Target, the S23 ribosomal protein from Cytophagales: MAKVEQFEDLIVWQEGLAQAIGIYKLLADCKDYSLRDQMRRSSVSVPSNIAEGFERHANKEFIRFLRIAKGSNGELRTQIHLAVAVNLLDAETGQALIAKSRVISSMLQNLIKTRLERF

Starting binder, a nanobody: QVQLQESGGGLVQAGGSLRLSCTTSGFTDDIYLISWFRQAPGEEREFVGEILVGTGTTRYADSVKGRFTISRDNAKNTFYLQMNSLKTEDTAVYYCARGSPNYRSGSAEWADPWGQGTQVTVSS

The predicted pose of the binder on its target:
Amino acid sequence: MAKVEQFEDLIVWQEGLAQAIGIYKLLADCKDYSLRDQMRRSSVSVPSNIAEGFERHANKEFIRFLRIAKGSNGELRTQIHLAVAVNLLDAETGQALIAKSRVISSMLQNLIKTRLERF
Amino acid sequence: QVQLQESGGGLVQAGGSLRLSCTTSGFTDDIYLISWFRQAPGEEREFVGEILVGTGTTRYADSVKGRFTISRDNAKNTFYLQMNSLKTEDTAVYYCARGSPNYRSGSAEWADPWGQGTQVTVSS
């Protein structure tokens, strides 16, 4: 099937959801409630904005929400850097999360480019 | 120039195993899919499975799930399709292709380029 009919079939949505699940599990016992809440909110916003843009059924809206999702992913990556710097996450765990966030940003950029060039 | 070449096909008895290789060259992108398809004589090309380069995430068609496994050897720019518990209906020409990082490879529309294919024949 050449056409994507639902947002659950988008690879970047699947990877964004997996990232959010990972953040929730990682911070389950975190006592810094302010940073935990911000990281969870940023992580949920990534797949949520992808889904919202898709459901608006207009290419310009999809691109707009993909850019918002990419922005939320940048917020999350900043918060991961912060969490490592203040010793809430060890450096090895932080680097793995940062790498995953960068992959998701690259996927969002590629999707935006495709939607600009082919739709 | 981006190229893919399959190898490792052959004749194998039902219940047996075979490992296919997809050797890549000229890839400059950091994130992409390597996707496996197969085509039996007189039939349409069928999605088999894929790996997202960047995360290592894999996905498989239901007909092969649990029997086939995709892996990568970064040192050799090579991807493998390990096929276990082979059945006669697995007989086909197998292809690897580069896919989009964002769209499922269940359709050939997003896959370019393709390898030349390697024959797998499963005898009963």

The site is largely helical. At the start, binder Ile31 (CDR1), Leu52 and Thr55 (CDR2) cover a nonpolar patch around target Val103 and Met107, and binder Thr57 hydrogen-bonds to target Glu15. CDR3 runs alongside target Asp9 and Ile11, and its Trp110 rests on target Thr114, Arg118 and Phe119.

Numbering is sequential along each chain, with no antibody scheme, and residues belong to the binder unless marked as the target's. All structures and binding changes here are computed predictions, not measurements.

## Variant 1: Y103T

Problem: Y103T and the running best, currently the starting design, are predicted to bind about equally. True or false?

Solution: False; Y103T is predicted to bind worse. Tyr103 lies against target V­al4, and the smaller threonine may give up that contact, but the variant has no reliable pose to confirm this.

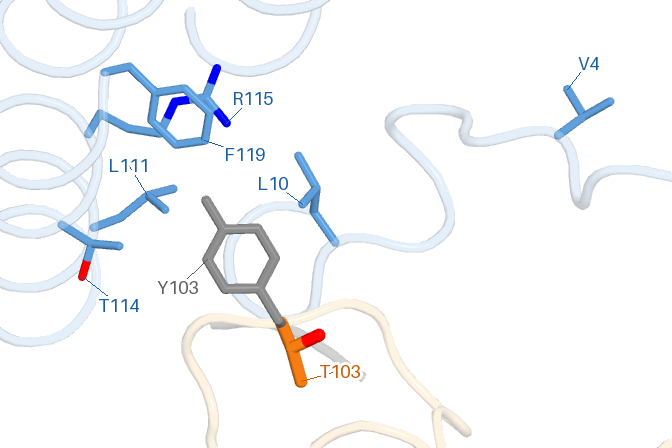
Y103T near target Val4 and Leu10, with the old side chain gray, the new one orange and target residues blue. These views use one predicted model apiece and draw its polar contacts as dashes; a bond that most other predictions lack is treated as absent in the text.

## Variant 2: D30N+N102F+Y103T

Problem: Is D30N+N102F+Y103T expected to hold the target more firmly than the running best?

Solution: No, less firmly. Asp30 has no steady contact, Asn102 touches target Leu111 and shares a backbone hydrogen bond with target Ile11, and Tyr103 meets target Val4. The variant cannot be placed confidently. Since Y103T already loses alone, the other two mutations remain unjudged.

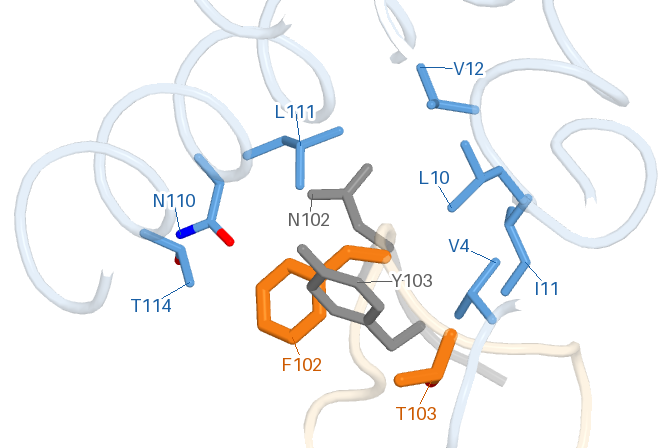
N102F+Y103T with target Val4, Ile11 and Leu111.

## Variant 3: L52W+E109A+W110P

Problem: Does L52W+E109A+W110P tend to improve or spoil predicted binding?

Solution: It tends to spoil it, leaving the pose uncertain. Leu52 sits against target Ile11, Glu15 and Met107, while Glu109 only grazes target Arg118. Tryptophan may crowd position 52, and proline cannot supply Trp110's broad ring, but the effects are not separable.

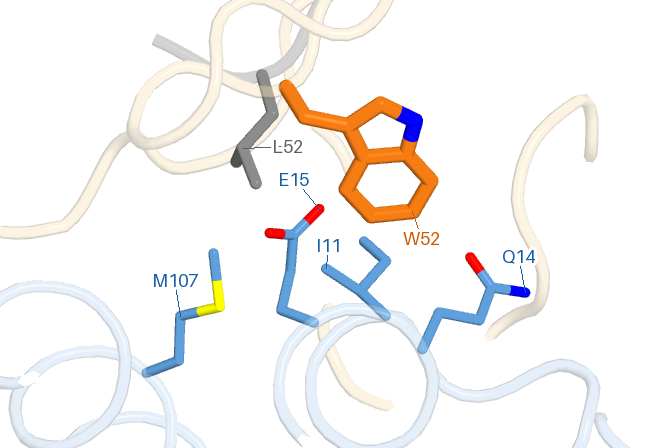
L52W with target Ile11, Glu15 and Met107.

## Variant 4: L52F

Problem: Does L52F make the modelled binder stick better?

Solution: No, it makes predicted binding worse, and no dependable pose emerges. The space beside target Ile11, Glu15 and Met107 probably suits a branched leucine better than a rigid aromatic ring, although both are hydrophobic.

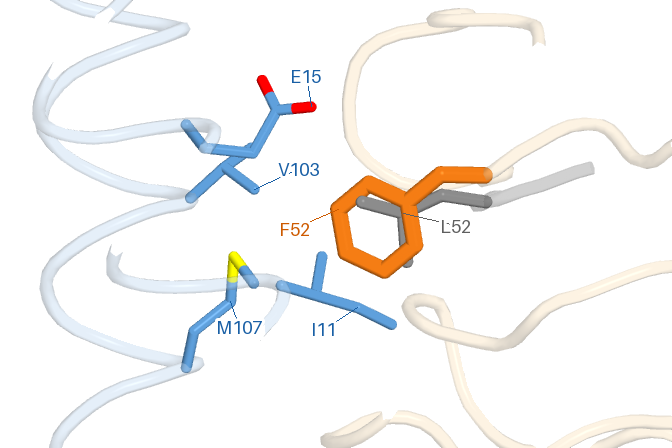
L52F with target Ile11, Glu15, Val103 and Met107.

## Variant 5: L33P+N102F

Problem: Is L33P+N102F predicted to be a poorer binder than the running best?

Solution: No, a better one, and both mutations carry forward. Phe102 keeps the backbone bond to target Ile11 and extends its packing from target Leu111 to target Asn110 and Thr114. Pro33 gives up leucine's contact with target Ile11. The pose shifts, bringing Ile31 against target Asn110, Thr55 against target Glu15 and Arg104 against target Ile11. The ring plausibly buries more helix surface than asparagine, though neither mutation is tested alone.

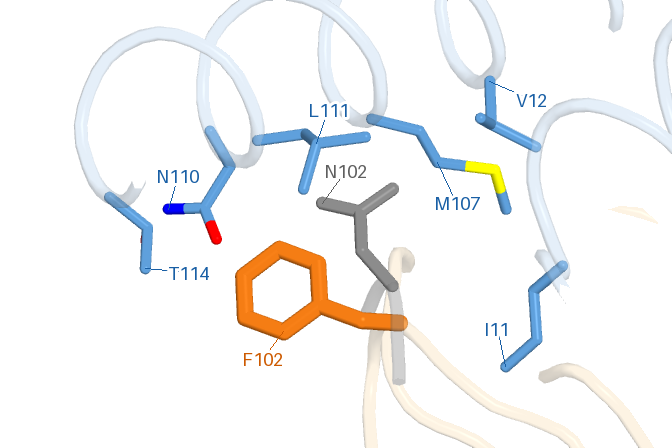
N102F with target Ile11, Asn110, Leu111 and Thr114.

## Variant 6: T57V+W110S

Problem: T57V+W110S and the running best are predicted to bind about equally. True or false?

Solution: False; predicted binding is far worse, with no trustworthy pose. Valine lacks the hydroxyl that lets Thr57 bond to target Glu15, and serine has little of the bulk that Trp110 now lays on target Ala2. Either loss could matter.

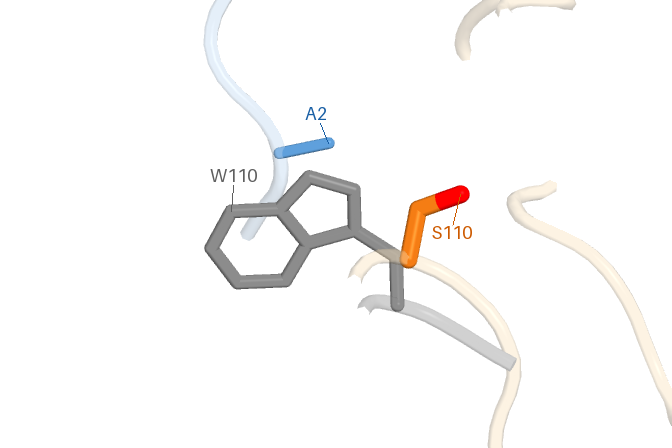
W110S with target Ala2.

## Variant 7: L52G+G54A+T55V

Problem: Is L52G+G54A+T55V expected to hold the target more firmly than the running best?

Solution: No, far less firmly, and its placement is unresolved. Glycine removes the side chain that meets target Glu15 and Met107, valine removes the Thr55 hydroxyl available to target Glu15, and alanine adds bulk where Gly54 brushes target Val103. All are plausible costs.

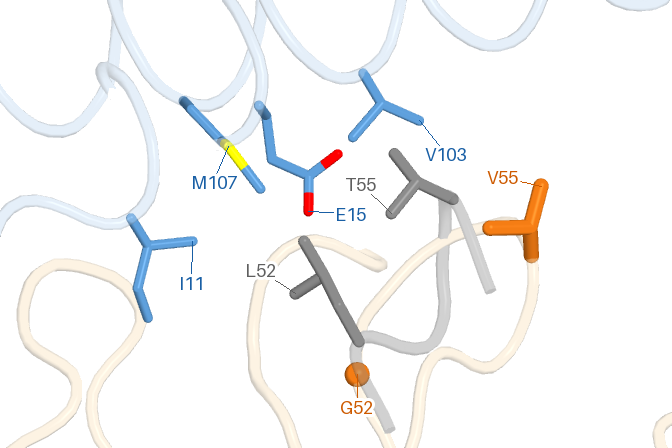
L52G+T55V with target Glu15, Val103 and Met107.

## Variant 8: G54R

Problem: Does G54R tend to improve or spoil predicted binding?

Solution: It spoils it badly, and no convincing pose remains. Gly54 hardly touches target Val103, so lost packing is an unlikely explanation. There may be no room for a side chain, or the loop may need backbone angles that glycine adopts most easily.

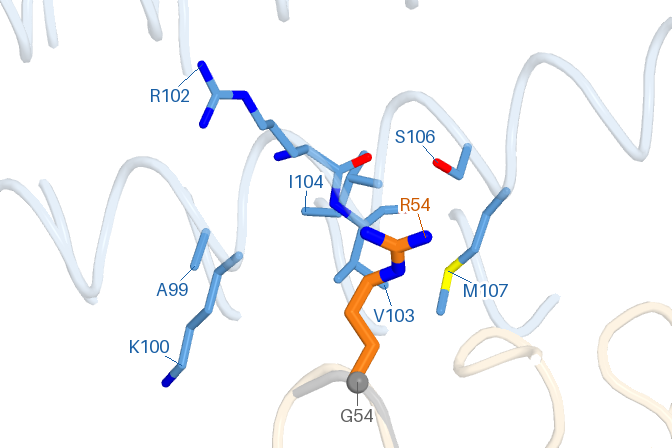
G54R laid onto the earlier pose, with target Lys100, Val103 and Met107.

## Variant 9: D30N+Y103T+R104T

Problem: Does D30N+Y103T+R104T make the modelled binder stick better?

Solution: Yes, predicted binding improves, and all three mutations are kept. Thr103 trades tyrosine's packing on target Val4 and Leu10 for a hydrogen bond to the backbone of target Asp9. Thr104 loses arginine's salt bridge to target Glu15 but keeps its backbone bond to target Asp9 and hydrogen bond to target Gln14. Phe102 gains contact with target Met1, while position 30 still just skims target Val103.

Y103T loses alone in Variant 1, so its effect may depend on the shifted pose or its neighbours, or the other mutations may outweigh it.

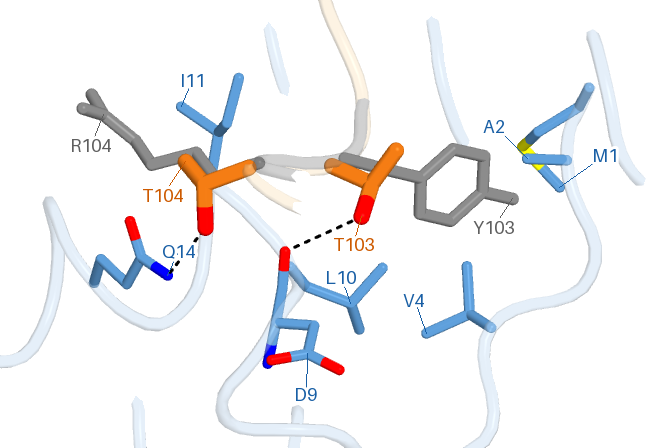
Y103T+R104T with target Val4, Asp9 and Gln14.

## Variant 10: G54N

Problem: Is G54N predicted to be a poorer binder than the running best?

Solution: Yes, far poorer, without a reliable pose. Asparagine is neutral and smaller than arginine, yet it also fares badly beside target Val103. This suggests that losing glycine matters more than the replacement's charge.

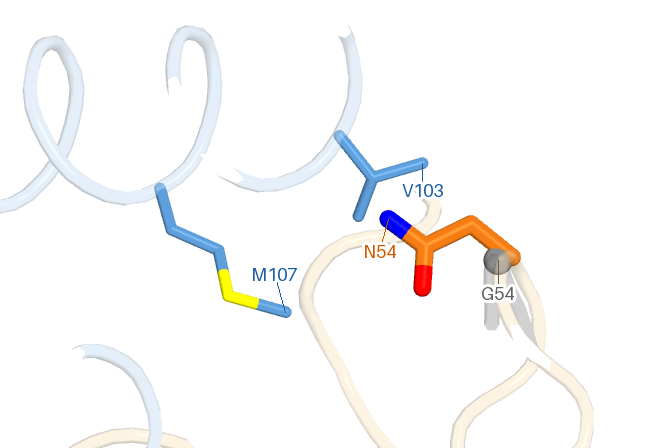
G54N laid onto the earlier pose, with target Val103 and Met107.

## Variant 11: I31M+F102R+W110L

Problem: I31M+F102R+W110L and the running best are predicted to bind about equally. True or false?

Solution: False; the variant is predicted to bind far worse, and its pose is unclear. Three packing residues change together: Ile31 on target Ser106, Met107 and Asn110, Phe102 around target Leu111, and Trp110 on target Met1 and Ala2. Burying arginine's charge in place of the ring may be costly, but its share is unknown.

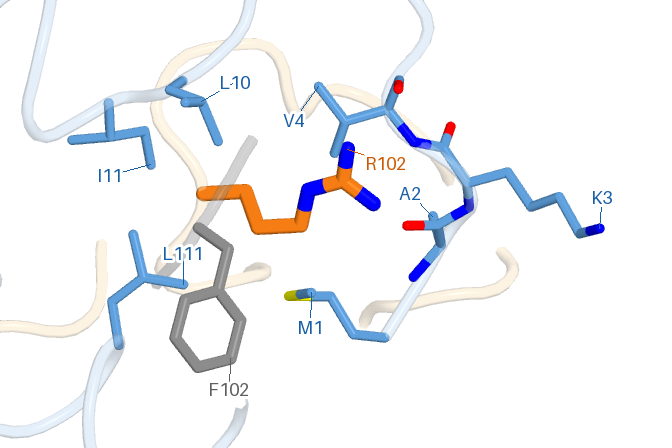
F102R laid onto the earlier pose, with target Met1, Ile11 and Leu111.

## Variant 12: F102S

Problem: Is F102S expected to hold the target more firmly than the running best?

Solution: No, far less firmly. Phe102 presses on target Met1, Asn110, Leu111 and Thr114, whereas serine makes only glancing contacts and loses the backbone bond to target Ile11. This single mutation suggests that the ring both fills the space and steadies the backbone pairing.

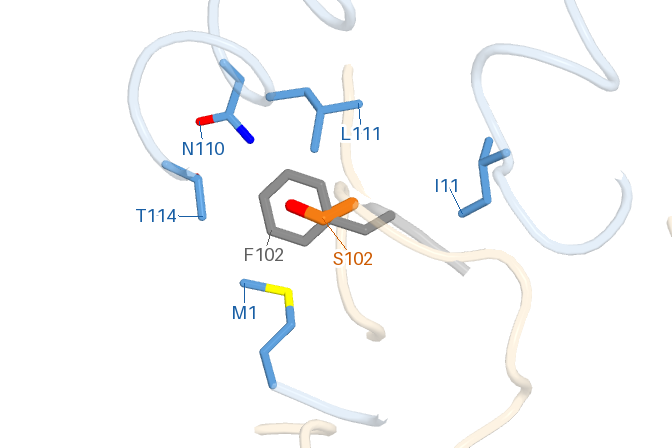
F102S with target Met1, Ile11, Asn110, Leu111 and Thr114.

## Variant 13: S100D

Problem: Does S100D tend to improve or spoil predicted binding?

Solution: It tends to improve it, and Asp100 joins the running best. Serine lightly touches target Ile11, and aspartate adds only a faint contact with target Ala2. Meanwhile Thr103 loses its bond to the backbone of target Asp9. The contacts do not explain the gain.

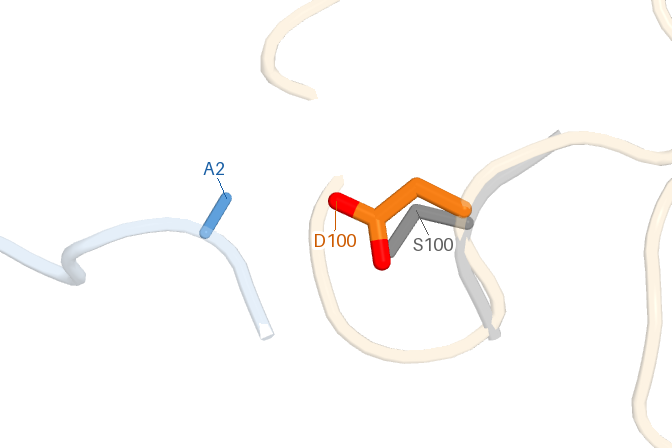
S100D with target Ala2.

## Variant 14: D100T+T103E

Problem: Does D100T+T103E make the modelled binder stick better?

Solution: No, it makes predicted binding far worse. Glu103 settles against target Ala2 and Val4, which threonine only grazes, while Thr100 just brushes target Ile11. Giving up Asp100, or putting a negative charge near target Asp9, may outweigh the added packing.

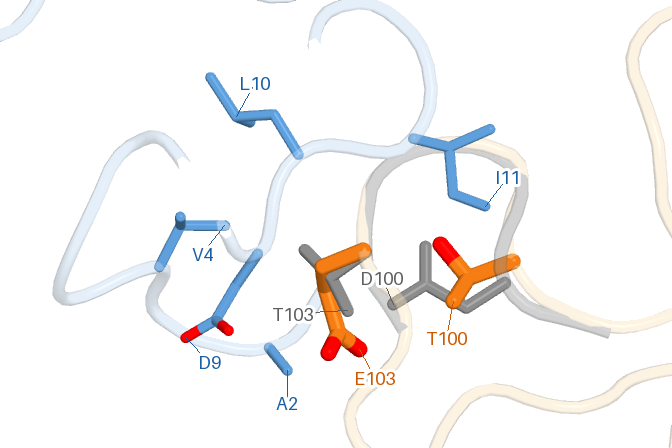
D100T+T103E with target Ala2, Val4 and Asp9.

## Variant 15: T57N+T103Y+T104Q

Problem: Is T57N+T103Y+T104Q predicted to be a poorer binder than the running best?

Solution: Yes, far poorer. Asn57 keeps the bond to target Glu15, Gln104 keeps those to target Asp9 and Gln14, and both add packing. Tyr103 replaces light touches with packing on target Ala2, Lys3, Val4 and Asp9, and hydrogen-bonds to target Asp9 and the backbone of target Lys3. These richer contacts leave the loss unexplained.

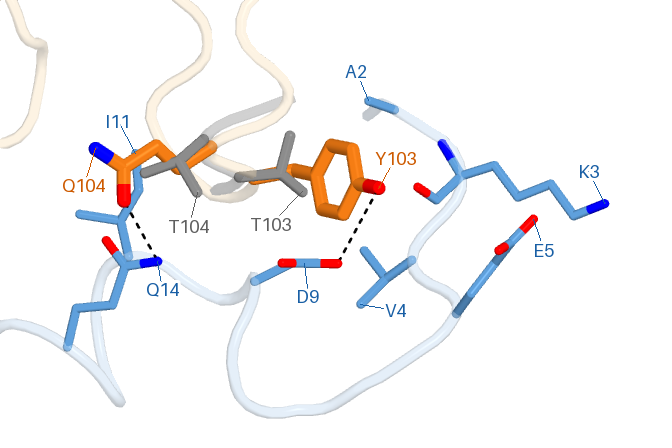
T103Y+T104Q with target Lys3, Val4, Asp9 and Gln14.

## Variant 16: I31Y+L52V+T103R

Problem: I31Y+L52V+T103R and the running best are predicted to bind about equally. True or false?

Solution: False; predicted binding is far worse. Tyr31 keeps isoleucine's partners, but Val52 loses target Met107 while retaining target Glu15. Arg103 merely skims target Asp9, and Trp110 loses target Met1. Thinner packing on the two methionines may contribute, though no mutation is isolated.

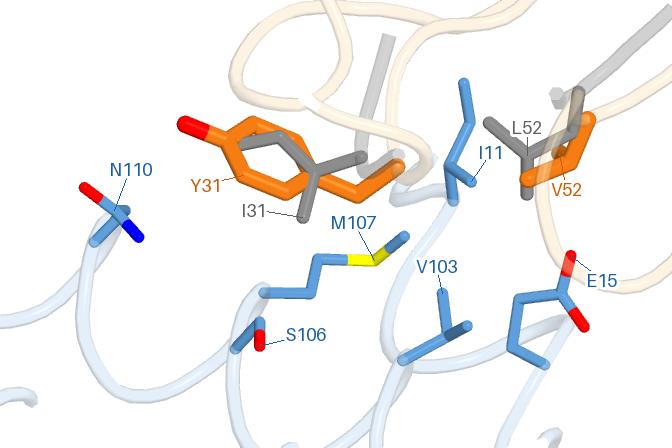
I31Y+L52V with target Glu15, Ser106, Met107 and Asn110.

## What this target wants

The overall best is Variant 13, which carries D30N+L33P+S100D+N102F+Y103T+R104T. It is predicted to bind far better than the start, with a confidently modelled interface.

Its sequence: QVQLQESGGGLVQAGGSLRLSCTTSGFTDNIYPISWFRQAPGEEREFVGEILVGTGTTRYADSVKGRFTISRDNAKNTFYLQMNSLKTEDTAVYYCARGDPFTTSGSAEWADPWGQGTQVTVSS

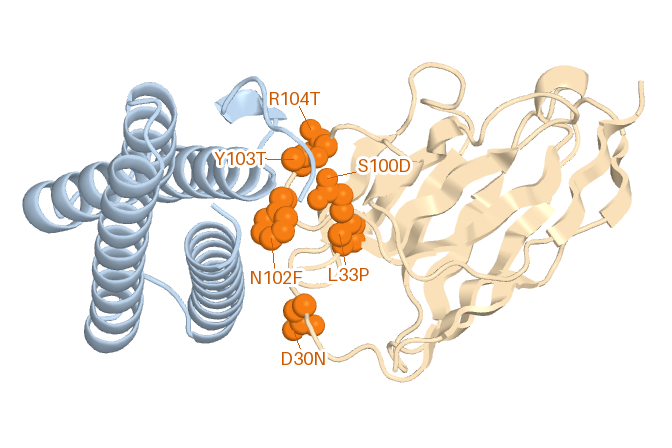
The whole final complex, with the target pale blue, the binder pale orange and side chains that differ from the start as orange spheres.

In CDR3, the predictions favor phenylalanine at 102, covering target Met1, Asn110, Leu111 and Thr114 while its backbone pairs with target Ile11. Thr104 extends that pairing to target Asp9 and hydrogen-bonds to target Gln14, and Trp110 covers target Met1 and Ala2. Aspartate is favored at 100 despite little direct contact.

In the other loops, they favor aliphatic Ile31 and Leu52 against target Met107, glycine at 54, and the small hydroxyl-bearing Thr55 and Thr57 bonded to target Glu15. The preferences at 31, 55, 57, 104 and 110 are less certain, because those positions change only in combinations.

The predictions argue against a side chain at 54, an aromatic ring at 52 and serine at 102. Combinations that shrink 52, replace Trp110 or put a long or charged residue in place of Thr103 also fare poorly, even when they add contacts.